The nanobody in this run covers a mostly helical surface of NblA, the cyanobacterial phycobilisome degradation protein, where leucines and a phenylalanine lie among charged and amide side chains. All structures and binding effects here come from computation, and none has been measured.

The target sequence is MHMVLIRDIAHNAITTGSLSLANEQKLRLMLKQKYEQEDLEAFMNLQQAVILGKVKQQSRQIAS

The starting nanobody, numbered sequentially along its chain, is QVQLVESGGGLVQTGDSLRLSCAASGRTGSVYSMGWFRQAPGKERELVAAIVILLGDTYYADFAKGRFTISRDNAKNMLYLRMSSLKPEDTAVYYCAASKSVLQRLTPESADYWGQGTQVTVSS

Computed backbone of the complex, before any changes:
């Protein structure tokens, strides 16, 4: 069984410039479970990319 | 290093609304959550509301539910607290706080950065 990791979601969002609603929910659930230090670092890198405007959150585009 | 500067406090009357602002600067990308605390004279500092920066999840103290709204403008690095239906018991110094910890809820003990506070006084 192949599992998607937090780092995989974070890397994809940074690469594409977009964090989907579905992937936000996956991150939310995965942070409640076991994760490695590399996953935490990737999550924080994603957050910084969002703050700098390099990644658009679809959840923010629904609320105006 | 993260600097937090609150503004928007003041003297208001019972029933008024007030919006507090917190400007964040420095290495803000390392911050997982932010929130507002308050401290009345002779009392412990207590959480008012918190927000997880990336995911947007919010948490409110019981006294704040239905009256206060926390929000964040990521582009401006601003955190807000809109307070409505203010009561004399809401009189306190309000502090902006931030935490780098993913594993702990935002508490006075887990917060890594604090602002200097802004006074809110609600008169009868």
């Amino acid at each position: 069984m192949h599992m998607v990791l937090i780092r995989d979601i974070a890397h994809n969002a940074i690469t594409t410039g977009s964090l989907s609603l579905a992937n936000e929910q996956k991150l939310r659930l995965m942070l409640k479970q076991k994760y490695e230090q590399e996953d935490l670092e990737a999550f924080m890198n994603l957050q910084q990319a969002v703050i700098l405007g390099k990644v658009k959150q679809q959840s923010r585009q629904i609320a105006s | 290093q993260v600097q937090l500067v609150e503004s928007g406090g003041g003297l208001v009357q019972t029933g008024d609304s007030l919006r507090l602002s917190c400007a964040a600067s420095g290495r803000t990308g390392s911050v997982y959550s932010m929130g507002w605390f308050r401290q009345a004279p002779g009392k412990e500092r207590e959480l008012v509301a918190a927000i997880v920066i990336l995911l947007g999840d919010t948490y409110y103290a019981d006294f704040a539910k239905g009256r206060f709204t926390i929000s964040r403008d990521n582009a401006k690095n601003m955190l807000y607290l809109r307070m409505s239906s203010l009561k004399p018991e809401d009189t306190a110094v309000y502090y902006c706080a931030a935490s780098k910890s993913v594993l702990q809820r935002l508490t006075p003990e887990s917060a890594d950065y604090w602002g200097q506070g802004t006074q809110v006084t609600v008169s009868s």

Each design is built on the baseline, the best sequence so far, and compared with it. At the outset, the binder's CDR1 backbone hydrogen-bonds to target Gln47. In CDR2, Leu54 and Leu55 lie against target Phe43, and Asp57 forms a salt bridge with target Arg28. CDR3 reaches the target's Tyr35 and Leu40.

The first design combines Ser30Asn and Leu54Gly, which are predicted to weaken the interaction. Binder Ser30 only grazes target Met44, but Leu54 rests on the target's Phe43, Leu46, Gln47 and Val50. The variant has no reliable pose, plausibly because glycine leaves that largely nonpolar patch uncovered.

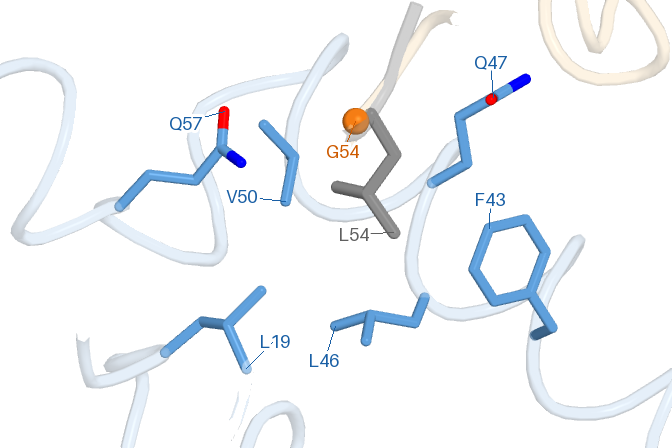
Leu54Gly, laid onto the earlier pose near target Phe43, Leu46, Gln47 and Val50, with the old side chain gray, the new residue orange and the target blue. The close-ups each come from a single predicted structure, whose polar contacts are dashed; a bond that most other predictions lack is treated as absent in the text.

With Leu54Phe and Leu55Phe, the binder is predicted to outperform the baseline by a wide margin. Phe54 keeps target Phe43, Leu46 and Gln47 and extends to Leu19 and Leu27, while Phe55 adds the target's Glu24, Leu27 and Leu31 to Arg28 and Phe43. The rings seem to cover more hydrophobic surface, outweighing some packing lost elsewhere. This becomes the baseline.

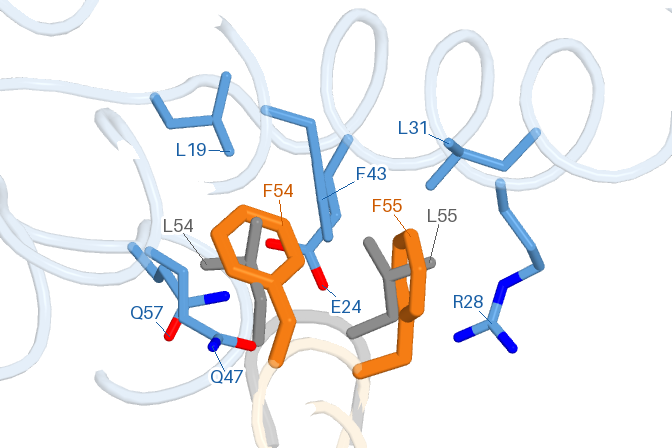
Leu54Phe and Leu55Phe with target Leu19, Glu24, Arg28, Leu31, Phe43 and Gln47.

Phe55Leu with Asp57Glu leaves the modelled hold much looser. No dependable pose emerges. The pair removes the ring lying along target Leu27 and Leu31 and lengthens the acid paired with Arg28, and either could be responsible.

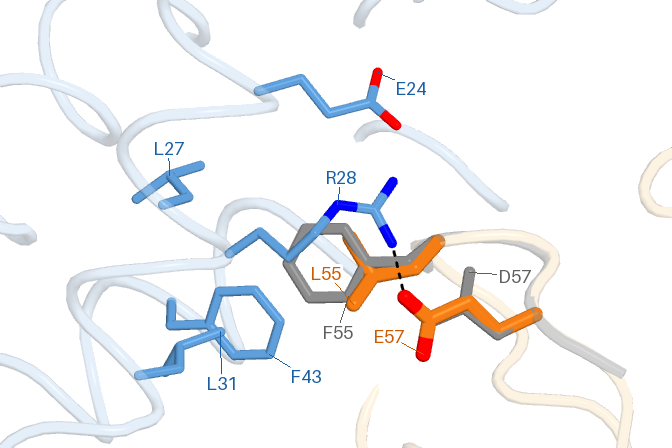
Phe55Leu and Asp57Glu with target Glu24, Leu27, Arg28, Leu31 and Phe43.

Introducing Gly29Ala and Asp57Thr sharply decreases predicted affinity. Ala29 keeps the backbone bond to target Gln47 and adds contact with Gln48. Thr57 offers target Arg28 only a neutral hydrogen bond, and binder Val102 loses its contact with target Leu31. The missing salt bridge is the likelier cause.

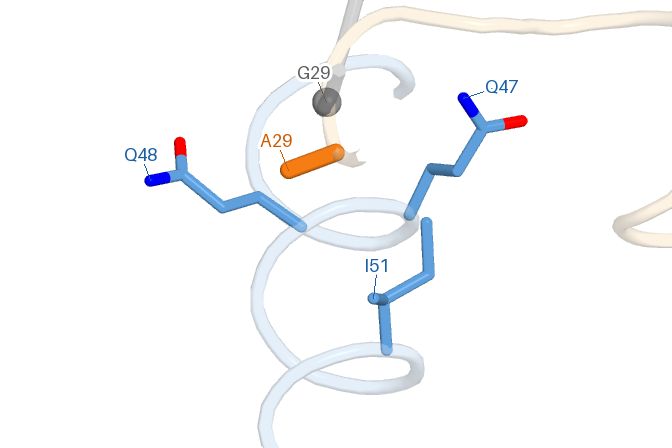
Gly29Ala with target Gln47, Gln48 and Ile51.

With Phe54Met and Asp57Gln in place, computed binding falls steeply. A flexible chain replaces the ring beside target Phe43, and an amide replaces the charge facing Arg28. The pose is too uncertain to apportion the loss.

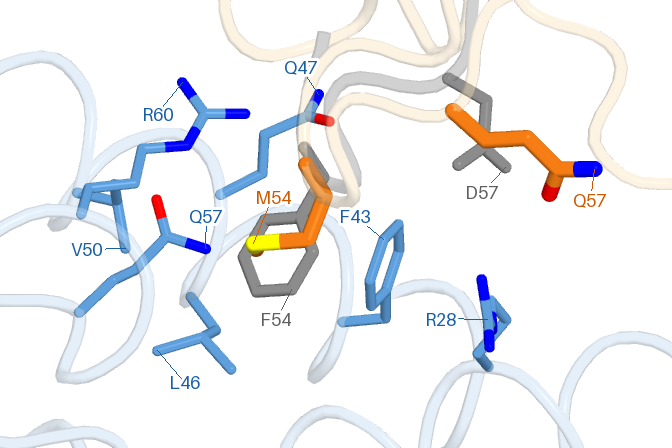
Phe54Met and Asp57Gln with target Arg28, Phe43, Leu46, Gln47 and Val50.

Next come Phe55Leu and Asp57Gln, and predicted affinity worsens greatly. Again the binder finds no convincing placement. The starting design docks with Leu55, so leucine alone need not prevent docking, but here the charge pairing with target Arg28 is gone too.

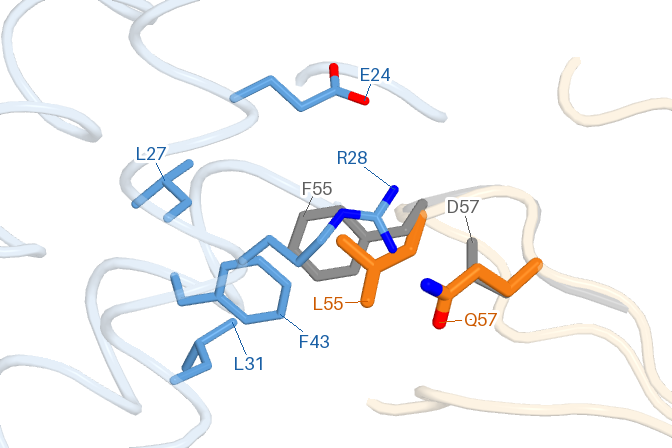
Phe55Leu and Asp57Gln, laid onto the earlier pose near target Leu27, Arg28, Leu31 and Phe43.

Phe54Ser and Phe55Asn together greatly weaken the modelled interaction. Binder Asp57 is retained, yet the pose cannot be trusted. Small polar side chains presumably cannot replace the rings on the target's leucines and Phe43.

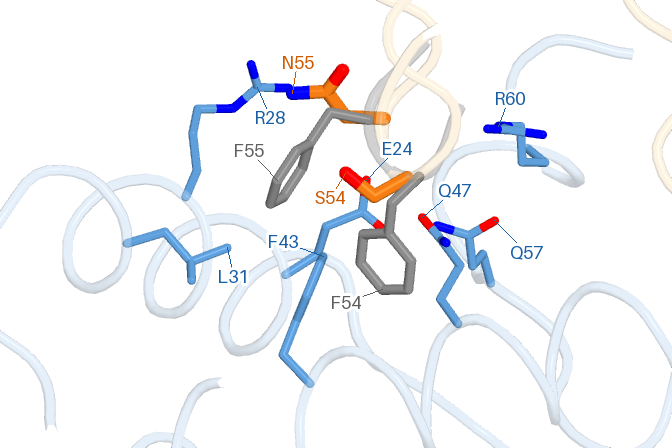
Phe54Ser and Phe55Asn, laid onto the earlier pose near target Arg28, Leu31, Phe43 and Gln47.

Carrying Phe54Leu and Leu103Arg, the binder is predicted to perform about like the baseline. Leu54 gives up target Leu19, Leu27 and Leu46 but picks up Val50 and Gln57. Arg103 hydrogen-bonds to the backbone of target Leu31 and Gln33, where leucine made only glancing contact. Either both substitutions are neutral or they offset each other, and neither is kept.

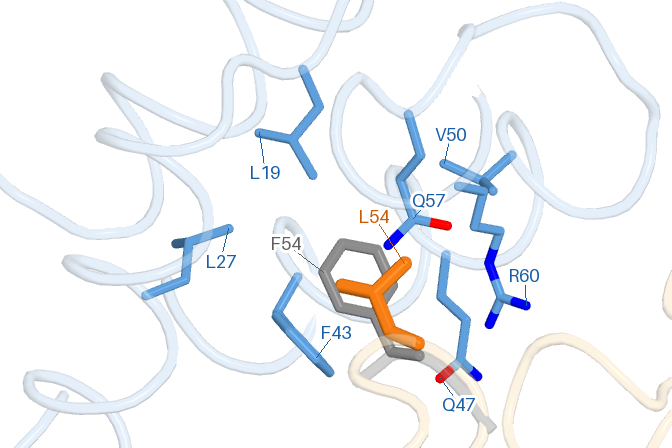
Phe54Leu with target Leu19, Leu27, Phe43, Gln47, Val50 and Gln57.

Gly29Arg with Val102Ile leaves the computed hold tighter. Arg29 retains the backbone bond to target Gln47, forms a salt bridge with Glu41, hydrogen-bonds to Asn45 and lies along Met44 and Gln48. Ile102 sits on target Leu31 as valine did. The contacts point to arginine, whose long stem and charged tip suit this mixed surface, though it is not tested alone. Both enter the baseline.

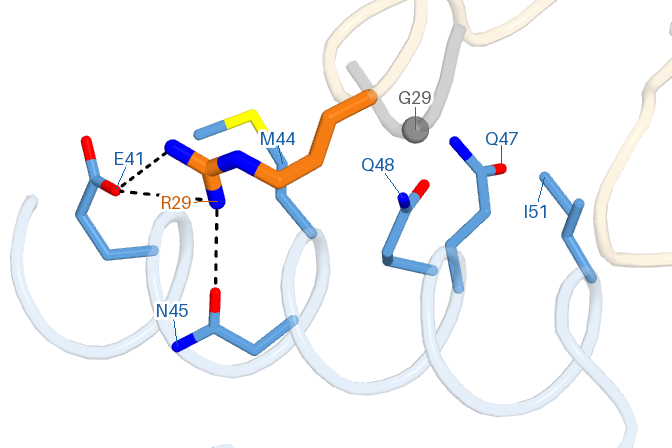
Gly29Arg with target Glu41, Met44, Asn45, Gln47 and Gln48.

Introducing Arg29Asn and Tyr32Asp decreases expected affinity. Asn29 keeps target Gln47 and Gln48 but no longer reaches Glu41, Met44 or Asn45. Asp32 makes no lasting contact where tyrosine leaned on target Phe43, so both substitutions probably cost something.

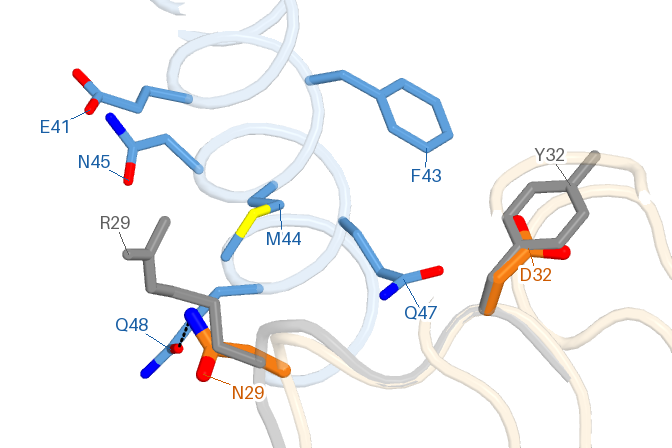
Arg29Asn and Tyr32Asp with target Glu41, Phe43, Met44, Asn45 and Gln48.

With Val31Ser and Ile102His in place, predicted binding falls. Ser31 preserves the backbone bond to target Gln47. His102 keeps target Leu31, adds Leu40 and hydrogen-bonds to Tyr35, while binder Leu103 loses target Lys32. Partly burying a polar ring may carry a penalty, but the contacts do not clearly explain the result.

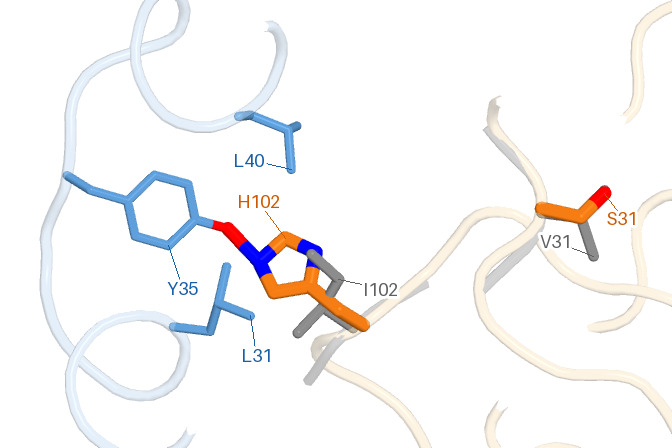
Ile102His and Val31Ser with target Leu31, Tyr35 and Leu40.

The next design has Ile53Leu and Ile102Val, and modelled affinity worsens. Binder Ile53 only brushes the target, whereas Leu53 makes a backbone bond to target Arg60. Val102 settles on target Tyr35 instead of Leu31. That shift may matter, although the contacts show no obvious culprit.

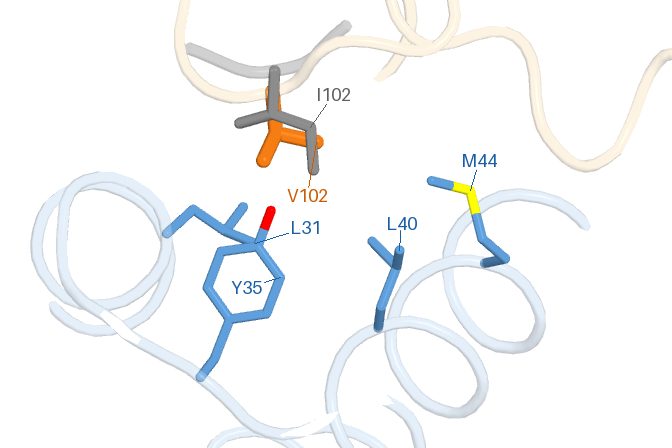
Ile102Val with target Leu31, Tyr35, Leu40 and Met44.

Tyr32Phe and Leu103Lys strengthen the predicted interaction. Tyr32 meets only target Phe43, while Phe32 also nestles against Leu40, Met44 and Gln47, perhaps because it has no hydroxyl to accommodate. Lys103 trades contact with target Lys32 for packing against Tyr35 and a hydrogen bond to the Gln33 backbone. Both may contribute, and this is the new baseline.

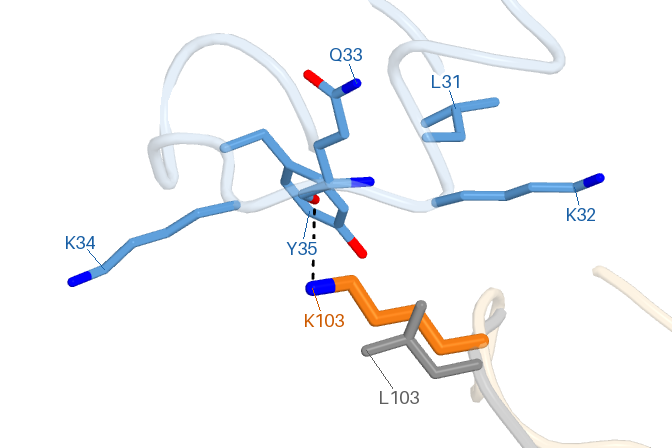
Leu103Lys with target Leu31, Lys32, Gln33, Lys34 and Tyr35.

With Arg29Tyr and Ile102Val, the binder is predicted to underperform the baseline. Tyr29 loses target Glu41, Met44 and Asn45, suggesting that bulk cannot stand in for arginine's charge and reach. Val102 moves from target Leu31 and Phe43 to Tyr35 and Leu40, and binder Phe32 sheds much of its packing.

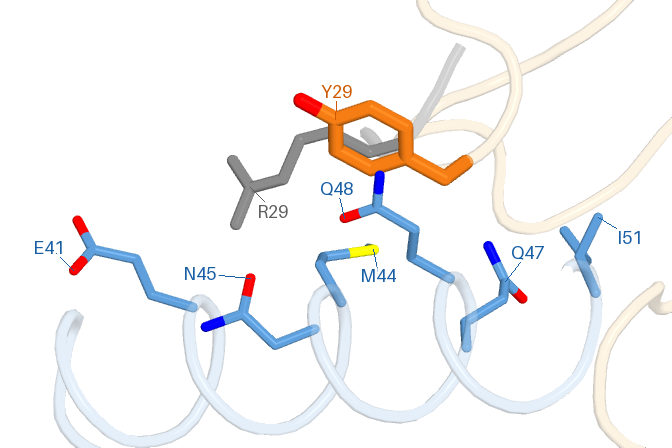
Arg29Tyr with target Glu41, Met44, Asn45, Gln47 and Gln48.

Phe32Trp with Asp57Thr leaves the modelled hold looser. Trp32 keeps target Phe43 and reaches Leu31 but abandons Leu40, Met44 and Gln47, as though too large for the same niche. Thr57 scarcely meets target Arg28, so the lost salt bridge is an equally plausible cause.

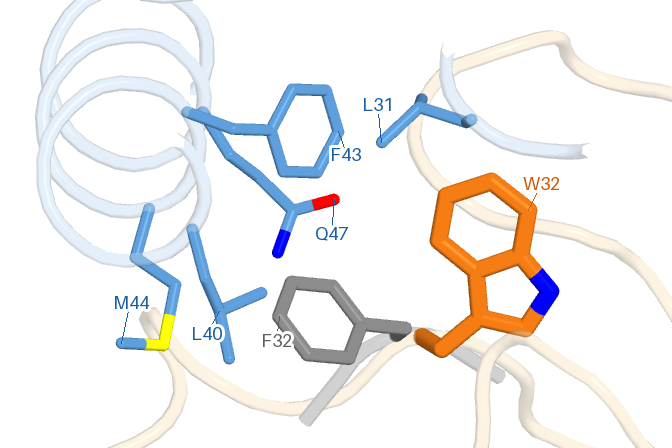
Phe32Trp with target Leu31, Leu40, Phe43, Met44 and Gln47.

Introducing Arg29Phe and Phe32Tyr decreases computed affinity. Phe29, like tyrosine before it, holds only target Gln47 and Gln48. Tyr32 is again confined to target Phe43, which fits the idea that its hydroxyl hinders closer packing.

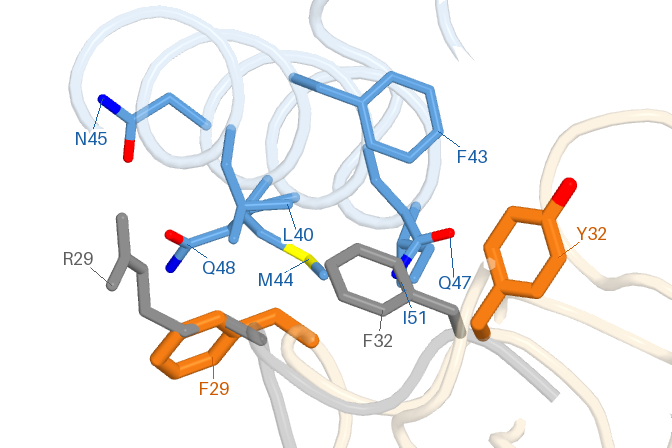
Arg29Phe and Phe32Tyr with target Leu40, Phe43, Met44, Asn45, Gln47 and Gln48.

With Val31Ile and Gly56Ser in place, predicted binding stays about level. Binder residue 31 still engages target Gln47 through its backbone. Ser56 adds a hydrogen bond to target Arg60, which may gain little over bonding to water. The baseline stands.

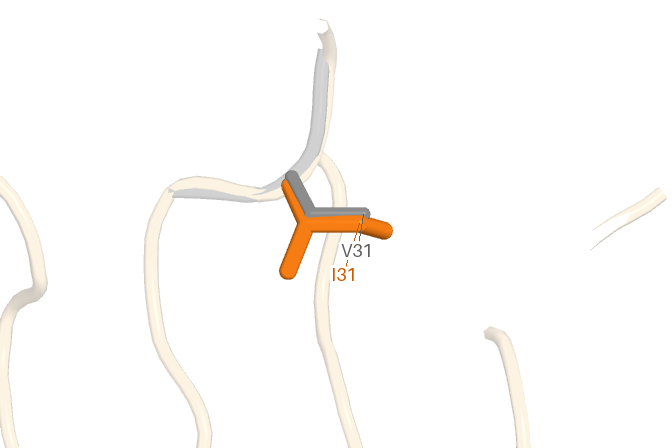
Val31Ile, with no target residue close enough to be drawn.

Then come Val31Arg and Gly56Lys, and expected affinity worsens. Arg31 makes only the usual backbone bond to target Gln47. Lys56 brings a positive charge up against target Arg60, and repulsion is a reasonable explanation. Binder Phe54 also loses its backbone bond to Arg60, and Phe32 its contact with target Leu40.

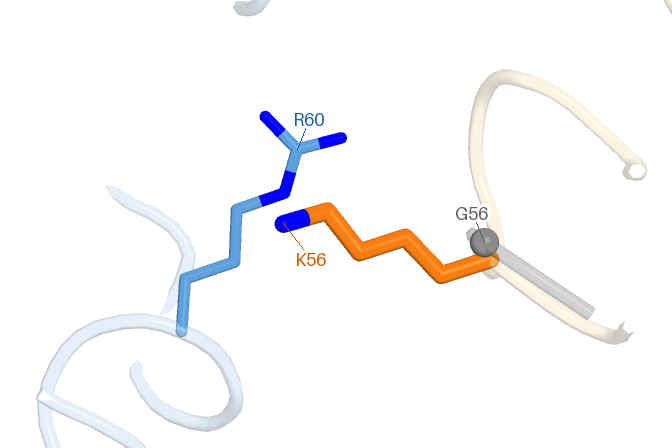
Gly56Lys with target Arg60.

The best design overall carries Gly29Arg, Tyr32Phe, Leu54Phe, Leu55Phe, Val102Ile and Leu103Lys. It has a confidently modelled interface and is predicted to bind far better than the start.

Its sequence is QVQLVESGGGLVQTGDSLRLSCAASGRTRSVFSMGWFRQAPGKERELVAAIVIFFGDTYYADFAKGRFTISRDNAKNMLYLRMSSLKPEDTAVYYCAASKSIKQRLTPESADYWGQGTQVTVSS

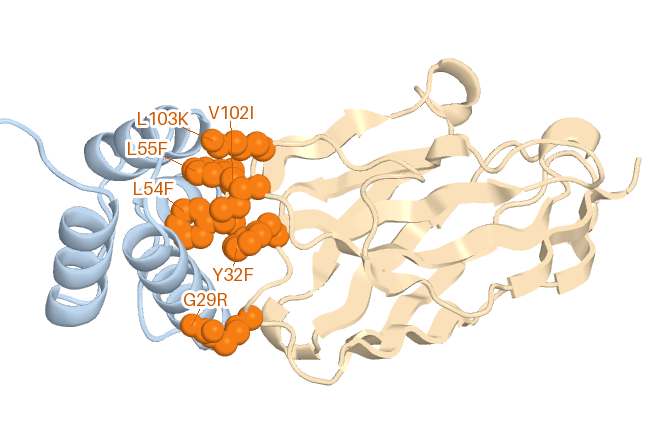
The final complex, with the target pale blue, the binder pale orange and the side chains that differ from the start as orange spheres.

The predictions favor a hydrophobic center flanked by matched charges. In CDR2, phenylalanines at binder positions 54 and 55 cover the target's Leu19, Leu27, Leu31, Phe43 and Leu46, though leucine may serve at 54. Phe32 suits the patch around target Leu40, Phe43 and Met44, and Ile102 suits Leu31 and Phe43. At the edges, the models prefer Arg29 facing target Glu41, Asp57 facing Arg28, and a long basic side chain at 103 reaching the target backbone near Gln33. Binder position 31 contributes mainly its backbone.

Since substitutions always come in pairs, individual preferences remain inferences. Within that limit, the predictions argue against small or polar residues at binder positions 54 and 55, replacing Arg29 or Asp57, a polar or oversized side chain at 32, and a positive charge at 56 beside the target's Arg60.